# Computational notebook: a nanobody against an RNA polymerase sigma factor

The target was an RNA polymerase sigma factor from Planococcaceae, possibly one domain of it. Sigma factors direct RNA polymerase to promoters. Structures and binding outcomes here are all computed; no measured affinities support them.

Target sequence: MDTQETVAQWYDDYGEAIFTYILMMVKDYQHAEDLTQETFVKAYRKHDTFLHQSSIKTWLFSIAQNTTKDYLRKKNPLQHYLDLSLNDRDLAPLPHQLMEMNEREVVLIHTLQKLKPSYRQVIVLRKLKEFSTKETAEVLGWSDSKVKSTLQRGLQELKYKLIEGGFRYEAII

Starting nanobody sequence: QVQLVESGGALVQPGGSLRLSCAASGFTISRSEVRWYRQAPGKEREWVAGMVPKSGRASYEDSVKGRFTISRDDARNTVYLQMNSLKPEDTAVYYCNVLRIISYWGQGTQVTVSS

Folding the sequences together gives this model.
């Protein structure tokens, strides 16, 4: 199987998971689509440098994380104004997971979006995507101890925000 | 409401076979990553097998490759784990896991392999 076929298979297998992760971080459908495509373009270019010391999924998520971080650092104000003018496009097609969200999932997503990025990232990877501590450390470029401590503080803040919103943590997560 | 209900756990002899089922409700199983985990007494829960959404490509933990097969029946909204050539070390509670927006777990089904 050549490189193009291999990366196409990765997109089929992991593209939706990568997209939903990025969407949680950038909160904009079109930007999340663009960053997902960029992630797989980078995966194609970096194919030869993959050392197989982690799973393909973990490696792809690390590329997605770095791509998203670079985007967020640069911010494009003109793009944000265009997106605001298209607010009625929130009816645009979404992955089936997002279209089938129940009230519990909606509450969790909205509450996660109130957290600072480091808490949101580690909670999504560890608790929503079920990455191990080691895998999460690889994706974020952190030590295992930083993952553990940041997750602990992030979950405490999430619990506080849920209670503040009138919900019980155990009923949501 | 999202629910996962595992069934099919039993006592079997070494070398035997067993099929576990995980019936899902409240969402479409084929659009989610599904996994099987197991937990032996006194041990941490460990990943056994997984299946990606849509295409259904499967992956397995090394100790079960060639013996276990994960599969999905989209019409019944159910995922299965076919377990062949069972060994005593396969004894555990088996859990179905689904990765949606959040992670969902069933309550587990007991598999015991002993002579």
């Amino acid at each position: 199987m050549d490189t193009q076929e291999t990366v196409a298979q990765w997109y089929d297998d992991y593209g939706e998971a990568i997209f939903t992760y990025i969407l949680m971080m950038v909160k904009d459908y079109q930007h999340a689509e663009d960053l997902t495509q960029e992630t797989f373009v980078k995966a194609y270019r970096k194919h030869d440098t993959f050392l197989h010391q982690s799973s393909i999924k973990t490696w792809l998520f690390s590329i997605a994380q770095n791509t998203t971080k670079d985007y967020l650092r640069k911010k494009n104000p003109l793009q944000h104004y265009l997106d605001l003018s298209l607010n009625d496009r929130d009816l645009a097609p979404l992955p089936h997971q997002l279209m089938e969200m129940n009230e519990r999932e909606v509450v969790l997503i909205h509450t996660l979006q109130k957290l600072k990025p480091s808490y949101r990232q580690v909670i999504v990877l560890r608790k929503l995507k079920e990455f191990s501590t080691k895998e999460t450390a690889e994706v974020l470029g952190w030590s295992d101890s930083k993952v553990k401590s940041t997750l602990q503080r992030g979950l405490q803040e999430l619990k506080y925000k849920l209670i503040e919103g009138g919900f019980r943590y155990e009923a949501i997560i | 409401q999202v629910q996962l209900v595992e069934s099919g756990g039993a006592l079997v002899q070494p070398g035997g076979s067993l099929r576990l089922s995980c019936a899902a409700s409240g969402f479409t199983i084929s659009r989610s990553e599904v996994r099987w985990y197991r937990q032996a007494p006194g041990k941490e829960r460990e990943w056994v097998a997984g299946m990606v959404p849509k295409s259904g490509r499967a992956s397995y933990e090394d100790s079960v490759k060639g013996r276990f097969t994960i599969s999905r029946d989209d019409a019944r909204n159910t995922v299965y784990l076919q377990m062949n050539s069972l060994k005593p070390e396969d004894t555990a509670v088996y859990y179905c896991n689904v990765l949606r927006i959040i992670s969902y777990w069933g309550q587990g089904t007991q598999v015991t392999v002993s002579s």

Numbering is sequential along each chain. The target site was mostly helical and rich in acids (D12, D13, E16, E105), with K57, K129 and greasy residues such as M24, L108 and I109 among them.

In the starting model, binder R57 in CDR2 formed a salt bridge with target D13, and binder R100 in CDR3 did so with E100 and E105. Binder I101 and I102 packed against the greasy residues, S103 hydrogen-bonded to E130, and E33 in CDR1 paired with K57. This design was the first running best.

## V to L at 52, K to R at 54, L to N at 99

When you put V to L at position 52, K to R at position 54 and L to N at position 99 into the binder, predicted affinity for the target rises. In CDR2, L52 kept its packing on target D13 but not Y14, while R54 hydrogen-bonded to the backbone of P93, where K54 had held nothing steady. In CDR3, N99 gave up L99's packing on K129 and E130 for faint contact. R35 also gained a salt bridge with E130, which may have helped. The three mutations were not separated, and all were carried forward.

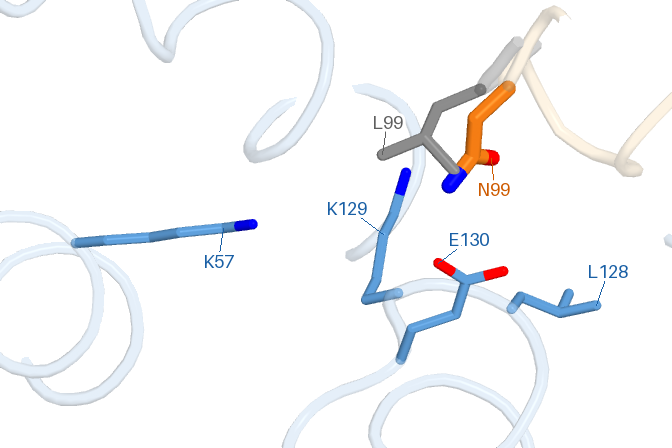
L to N at position 99, with the old side chain gray, the new one orange and target residues K57, L128, K129 and E130 blue. Only one of the repeated predictions is pictured each time, with dashes for its possible hydrogen bonds; the discussion ignores those that don't recur across predictions.

## S to Y at 32, R to I at 100

Note re S to Y at position 32 with R to I at position 100: the pair weakens predicted affinity for the target. Y32, in CDR1, packed on target E16, where S32 had touched nothing steadily. In CDR3, I100 lost R100's salt bridge with E105, though its backbone hydrogen-bonded to T20 and K129. The pose shifted too. A likely cost was the lost charge pairing, since isoleucine is neutral. The running best stayed in place.

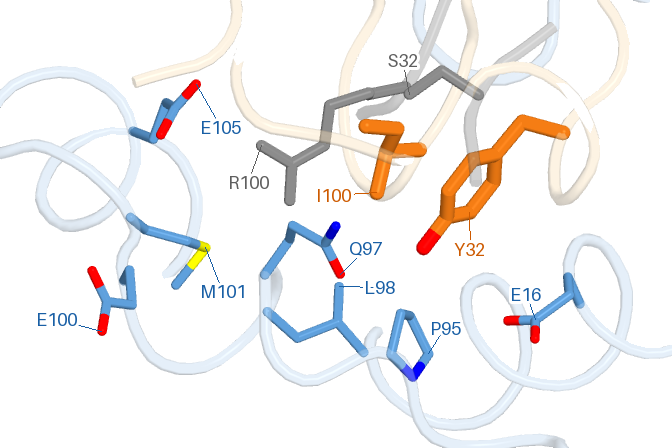
S to Y at position 32 and R to I at position 100, with target residues E16, P95, Q97, L98, E100, M101 and E105.

## T to K at 28, I to T at 101

With T to K at position 28 and I to T at position 101, binding comes out weaker than for the running best, by prediction. Position 28, in CDR1, had no steady target contact before or after. In CDR3, I101 had packed on target T20, M24, M101 and E105; T101 kept only E105 and added I109. Threonine is smaller and more polar, so it probably filled this greasy spot less well. The candidate was set aside.

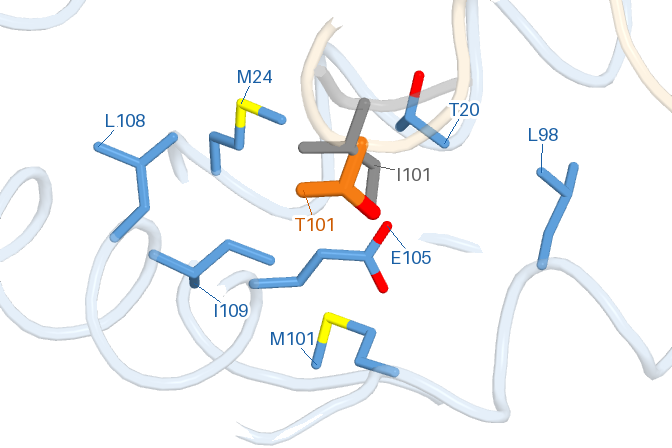
I to T at position 101, with target residues T20, M24, L98, M101, E105, L108 and I109.

## R to K at 57, I to M at 102

Following R to K at position 57 and I to M at position 102, predicted binding to the target was reduced. K57 of the binder, in CDR2, kept the positive charge but lost R57's salt bridge with target D13. In CDR3, M102 still packed on E105 and L108, but no longer on R104. The missing salt bridge is the likelier cost, though the pair was not separated. The running best did not change.

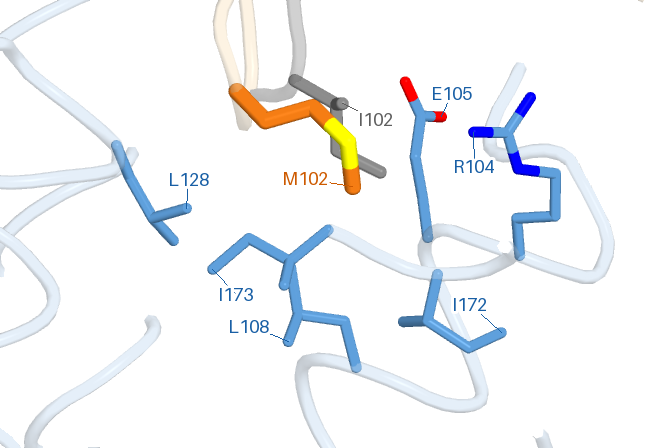
I to M at position 102, with target residues R104, E105, L108, L128, I172 and I173.

## R to Y at 57, R to Y at 100

Note: R to Y at position 57 with R to Y at position 100 is expected to weaken the complex with the target. Y57 found no steady partner, so the bridge to target D13 went. Y100 packed on E16 and made a backbone hydrogen bond to K129, but the bridge to E105 was gone, and the pose shifted. Two neutral side chains had replaced two charges facing acids, which plausibly explains the drop. Neither mutation was kept.

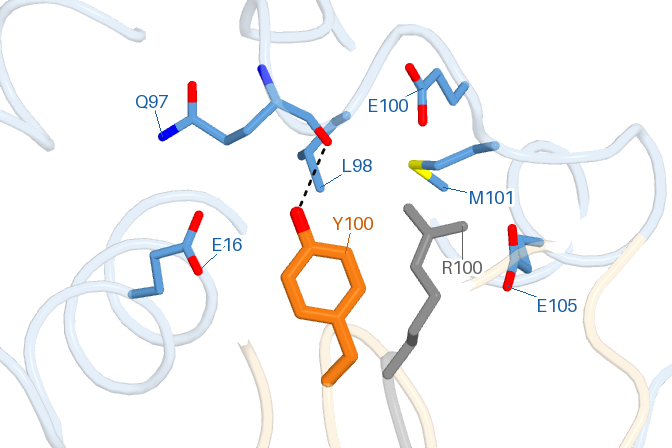
R to Y at position 100, with target residues E16, Q97, L98, E100, M101 and E105.

## R to F at 54, I to E at 101

When you put R to F at position 54 and I to E at position 101 into the binder, predicted affinity for the target falls, and by a large margin. F54 swapped the hydrogen bond to P93's backbone for packing on D12 and a backbone hydrogen bond to D13. E101 still packed on T20, Q97 and M101, but sat close to target E100, acid beside acid. That repulsion, in a spot that had held a greasy side chain, probably hurt. The pose also shifted, and the salt bridges of R35 and R100 were lost. The running best stood.

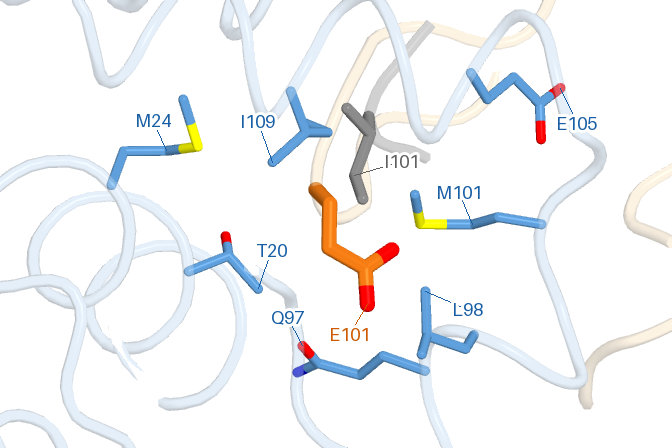
I to E at position 101, with target residues T20, M24, Q97, L98, M101, E105 and I109.

## P to L at 53, S to A at 55

Note re P to L at position 53 with S to A at position 55: the pair weakens predicted affinity for the target. Both sit in CDR2. L53 packed on target E16, where P53 had made only light contact with D12, D13 and E16. A55 lost S55's hydrogen bond to D13, which alanine's side chain cannot make. That loss may have outweighed the added packing. The candidate was dropped.

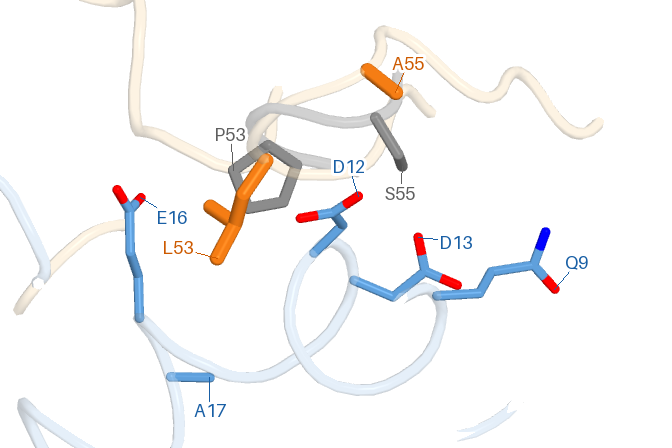
P to L at position 53 and S to A at position 55, with target residues Q9, D12, D13, E16 and A17.

## R to Q at 31, R to Y at 35

With R to Q at position 31 and R to Y at position 35, binding comes out far weaker than for the running best, by prediction. Both positions are in CDR1. Q31 touched E16 only lightly, where R31 had packed on Q97. Y35 brushed K57 and lost R35's salt bridge with E130. E33 regained its bridge to K57, without rescuing the design. The contacts neither separate the two mutations nor fully explain so large a drop. The running best was kept.

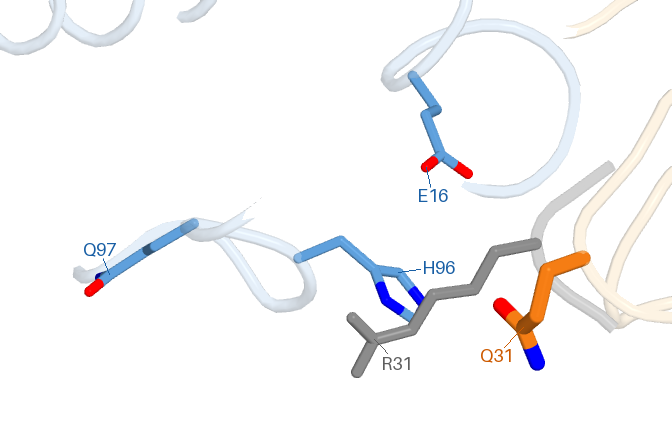
R to Q at position 31, with target residues E16, H96 and Q97.

## R to L at 31, L to V at 52, N to S at 99

Following R to L at position 31, L to V at position 52 and N to S at position 99, predicted binding to the target was essentially unaltered. L31 made only light contact with E16 and Q97. V52 packed on D13 and Y14, and S99 hydrogen-bonded to the backbone of L128. R35 lost its bridge to E130, while E33 paired with K57. Gains and losses seem to have balanced. With no clear advantage, the candidate was not carried forward.

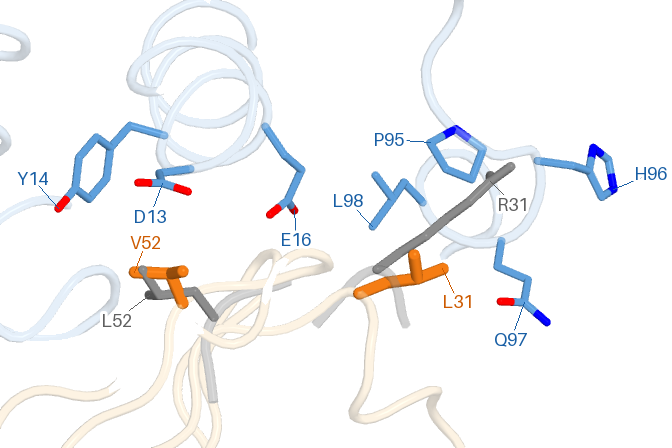
R to L at position 31 and L to V at position 52, with target residues D13, Y14, E16, P95, H96, Q97 and L98.

## R to S at 35, S to L at 103

Note: R to S at position 35 with S to L at position 103 is expected to weaken the complex with the target. S35 held no steady contact, ending R35's bridge to target E130. In CDR3, L103 packed on L128 and E130 but lost S103's hydrogen bond to E130. Y37 picked up a hydrogen bond to E130, and E33 paired with K57. Replacing polar contacts to an acid with a greasy side chain probably cost more than it gained. The running best remained.

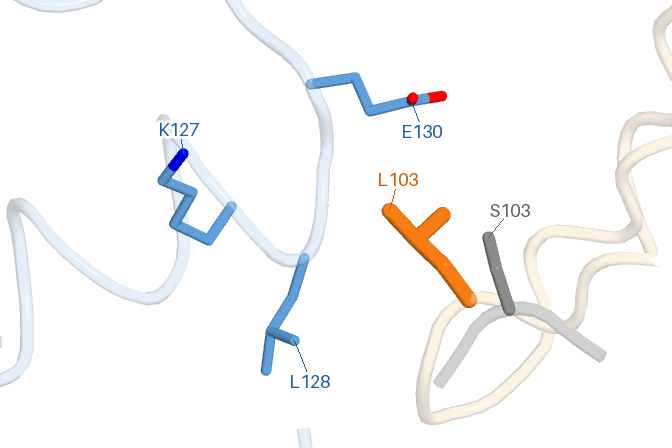
S to L at position 103, with target residues K127, L128 and E130.

## R to S at 57, R to F at 100

When you put R to S at position 57 and R to F at position 100 into the binder, predicted affinity for the target falls. S57 was too short and neutral to replace R57's salt bridge with D13. F100 packed on E16 and T20, with a backbone hydrogen bond to K129, but could not pair with E105. As with the two tyrosines, the likely cost was lost charge pairing. Neither mutation was retained.

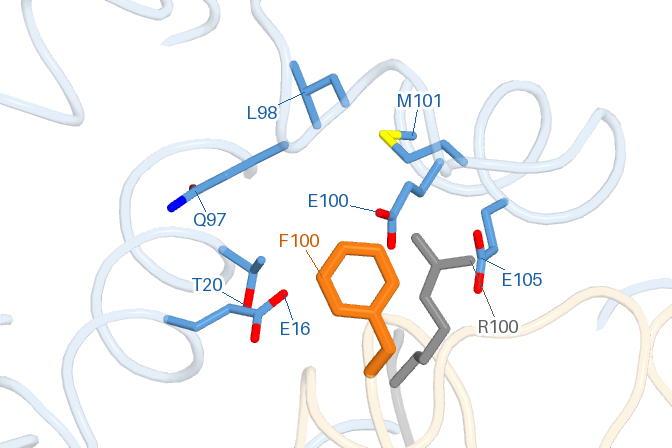
R to F at position 100, with target residues E16, T20, Q97, L98, E100, M101 and E105.

## F to R at 27, I to S at 101

Note re F to R at position 27 with I to S at position 101: the pair weakens predicted affinity for the target. R27, in CDR1, gained a salt bridge with E105, but R100 lost its own bridge to that residue. S101 made only light contact with M24, M99, L128 and K129. Serine is probably too small and polar to replace I101's packing. The running best was unchanged.

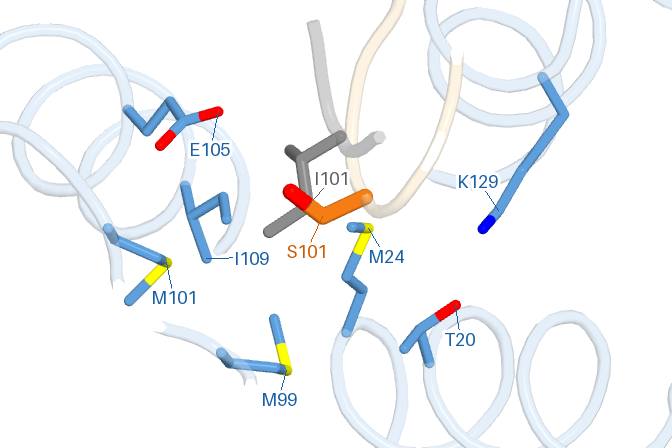
I to S at position 101, with target residues T20, M24, M99, M101, E105, I109 and K129.

## P to N at 53, N to Y at 99

With P to N at position 53 and N to Y at position 99, binding comes out weaker than for the running best, by prediction. N53 hydrogen-bonded to target E16. Y99 packed on L128 and K129 and hydrogen-bonded to L128's backbone. The only listed loss was R31's packing on Q97, so the contacts do not explain the drop. The candidate was not adopted.

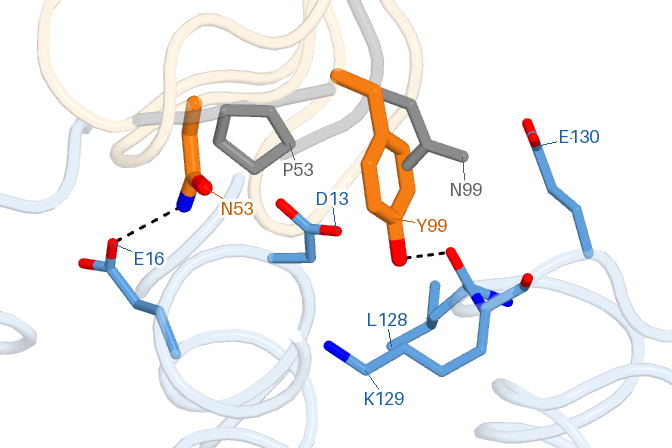
P to N at position 53 and N to Y at position 99, with target residues D13, E16, L128, K129 and E130.

## R to I at 100, I to R at 102

Following R to I at position 100 and I to R at position 102, predicted binding to the target was enhanced. I100 packed on M99 and made backbone hydrogen bonds to T20 and K129. R102 formed a salt bridge with E105, packed on L128 and hydrogen-bonded to I172's backbone. The charge facing E105 had in effect moved from position 100 to 102, which may be why I100 was tolerated here. Both mutations entered the running best.

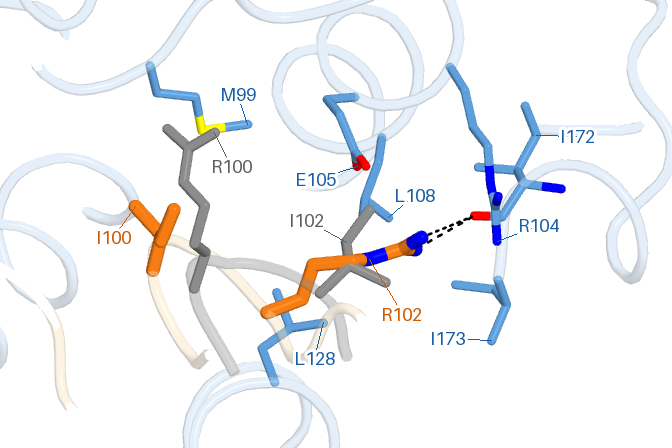
R to I at position 100 and I to R at position 102, with target residues M99, R104, E105, L108, L128, I172 and I173.

## I to Y at 100, R to S at 102

Note: I to Y at position 100 with R to S at position 102 is expected to weaken the complex with the target. Y100 hydrogen-bonded to E16 and packed on E16, T20 and M99. S102, however, made only light contact, losing the bridge to E105 and the hydrogen bond to I172's backbone. The lost charge at 102 likely outweighed the tyrosine's contacts, though the pose also shifted. The running best kept I100 and R102.

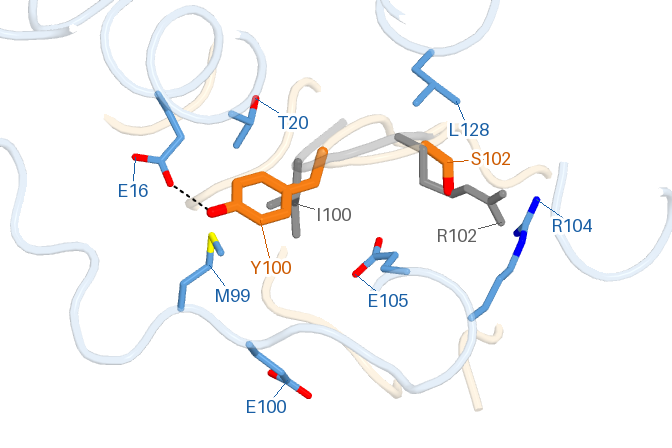
I to Y at position 100 and R to S at position 102, with target residues E16, T20, M99, E100, R104, E105 and L128.

## S to R at 30, S to Y at 32

When you put S to R at position 30 and S to Y at position 32 into the binder, predicted affinity for the target rises. Y32 packed on E16 and hydrogen-bonded to L98's backbone, contacts S32 had lacked; its larger aromatic side chain probably helped. R30 found no steady partner, so its share is unclear. R31 and R102 also gained hydrogen bonds to the backbones of Q97 and I173. Both mutations were carried forward.

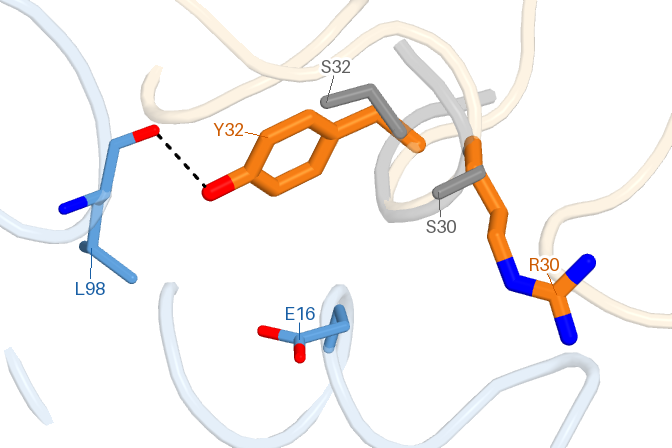
S to R at position 30 and S to Y at position 32, with target residues E16 and L98.

## The overall best

The last running best was the overall best, predicted to bind far more strongly than the starting design. It carried L52, R54, N99, I100, R102, R30 and Y32.

Final nanobody sequence: QVQLVESGGALVQPGGSLRLSCAASGFTIRRYEVRWYRQAPGKEREWVAGMLPRSGRASYEDSVKGRFTISRDDARNTVYLQMNSLKPEDTAVYYCNVNIIRSYWGQGTQVTVSS

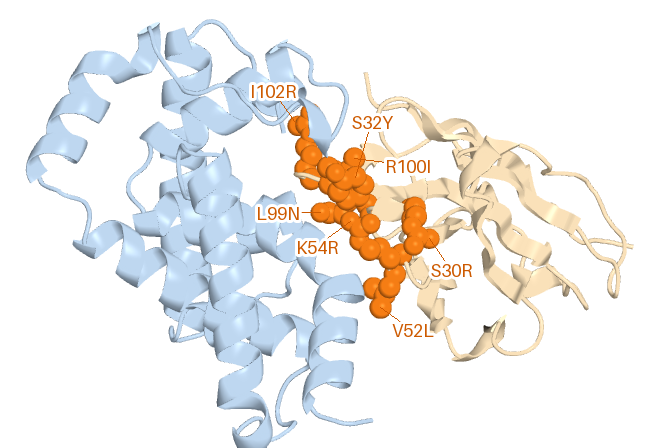
The whole final complex, with the target pale blue, the binder pale orange and the side chains that differ from the start shown as orange spheres.

## What this target wants from a binder

The predictions favor positive charge set against the target's acids. R57 should stay arginine to pair with D13: lysine, tyrosine and serine all came with weaker predicted binding, though always beside another mutation. Near E105, one well-placed arginine seems to matter, at position 100 or, better in these models, at 102 with isoleucine at 100.

Position 101 wants a greasy side chain among M24, M99 and I109. Threonine, serine and glutamate all accompanied losses, the acid a large one. Y32 suits E16 and L98, but it came out ahead only once R102 was present.

Smaller polar contacts deserve care: S55 to D13 and S103 to E130 were each lost in weaker candidates. N99 can be serine at little apparent cost, and position 52 accepts leucine or valine. R35 is best left alone, although its bridge to E130 was not essential in every model.

Avoid acids near E100 and E105, and avoid trading a salt bridge for an aromatic ring. Most mutations were tried together, so these lessons remain predictions to test one at a time.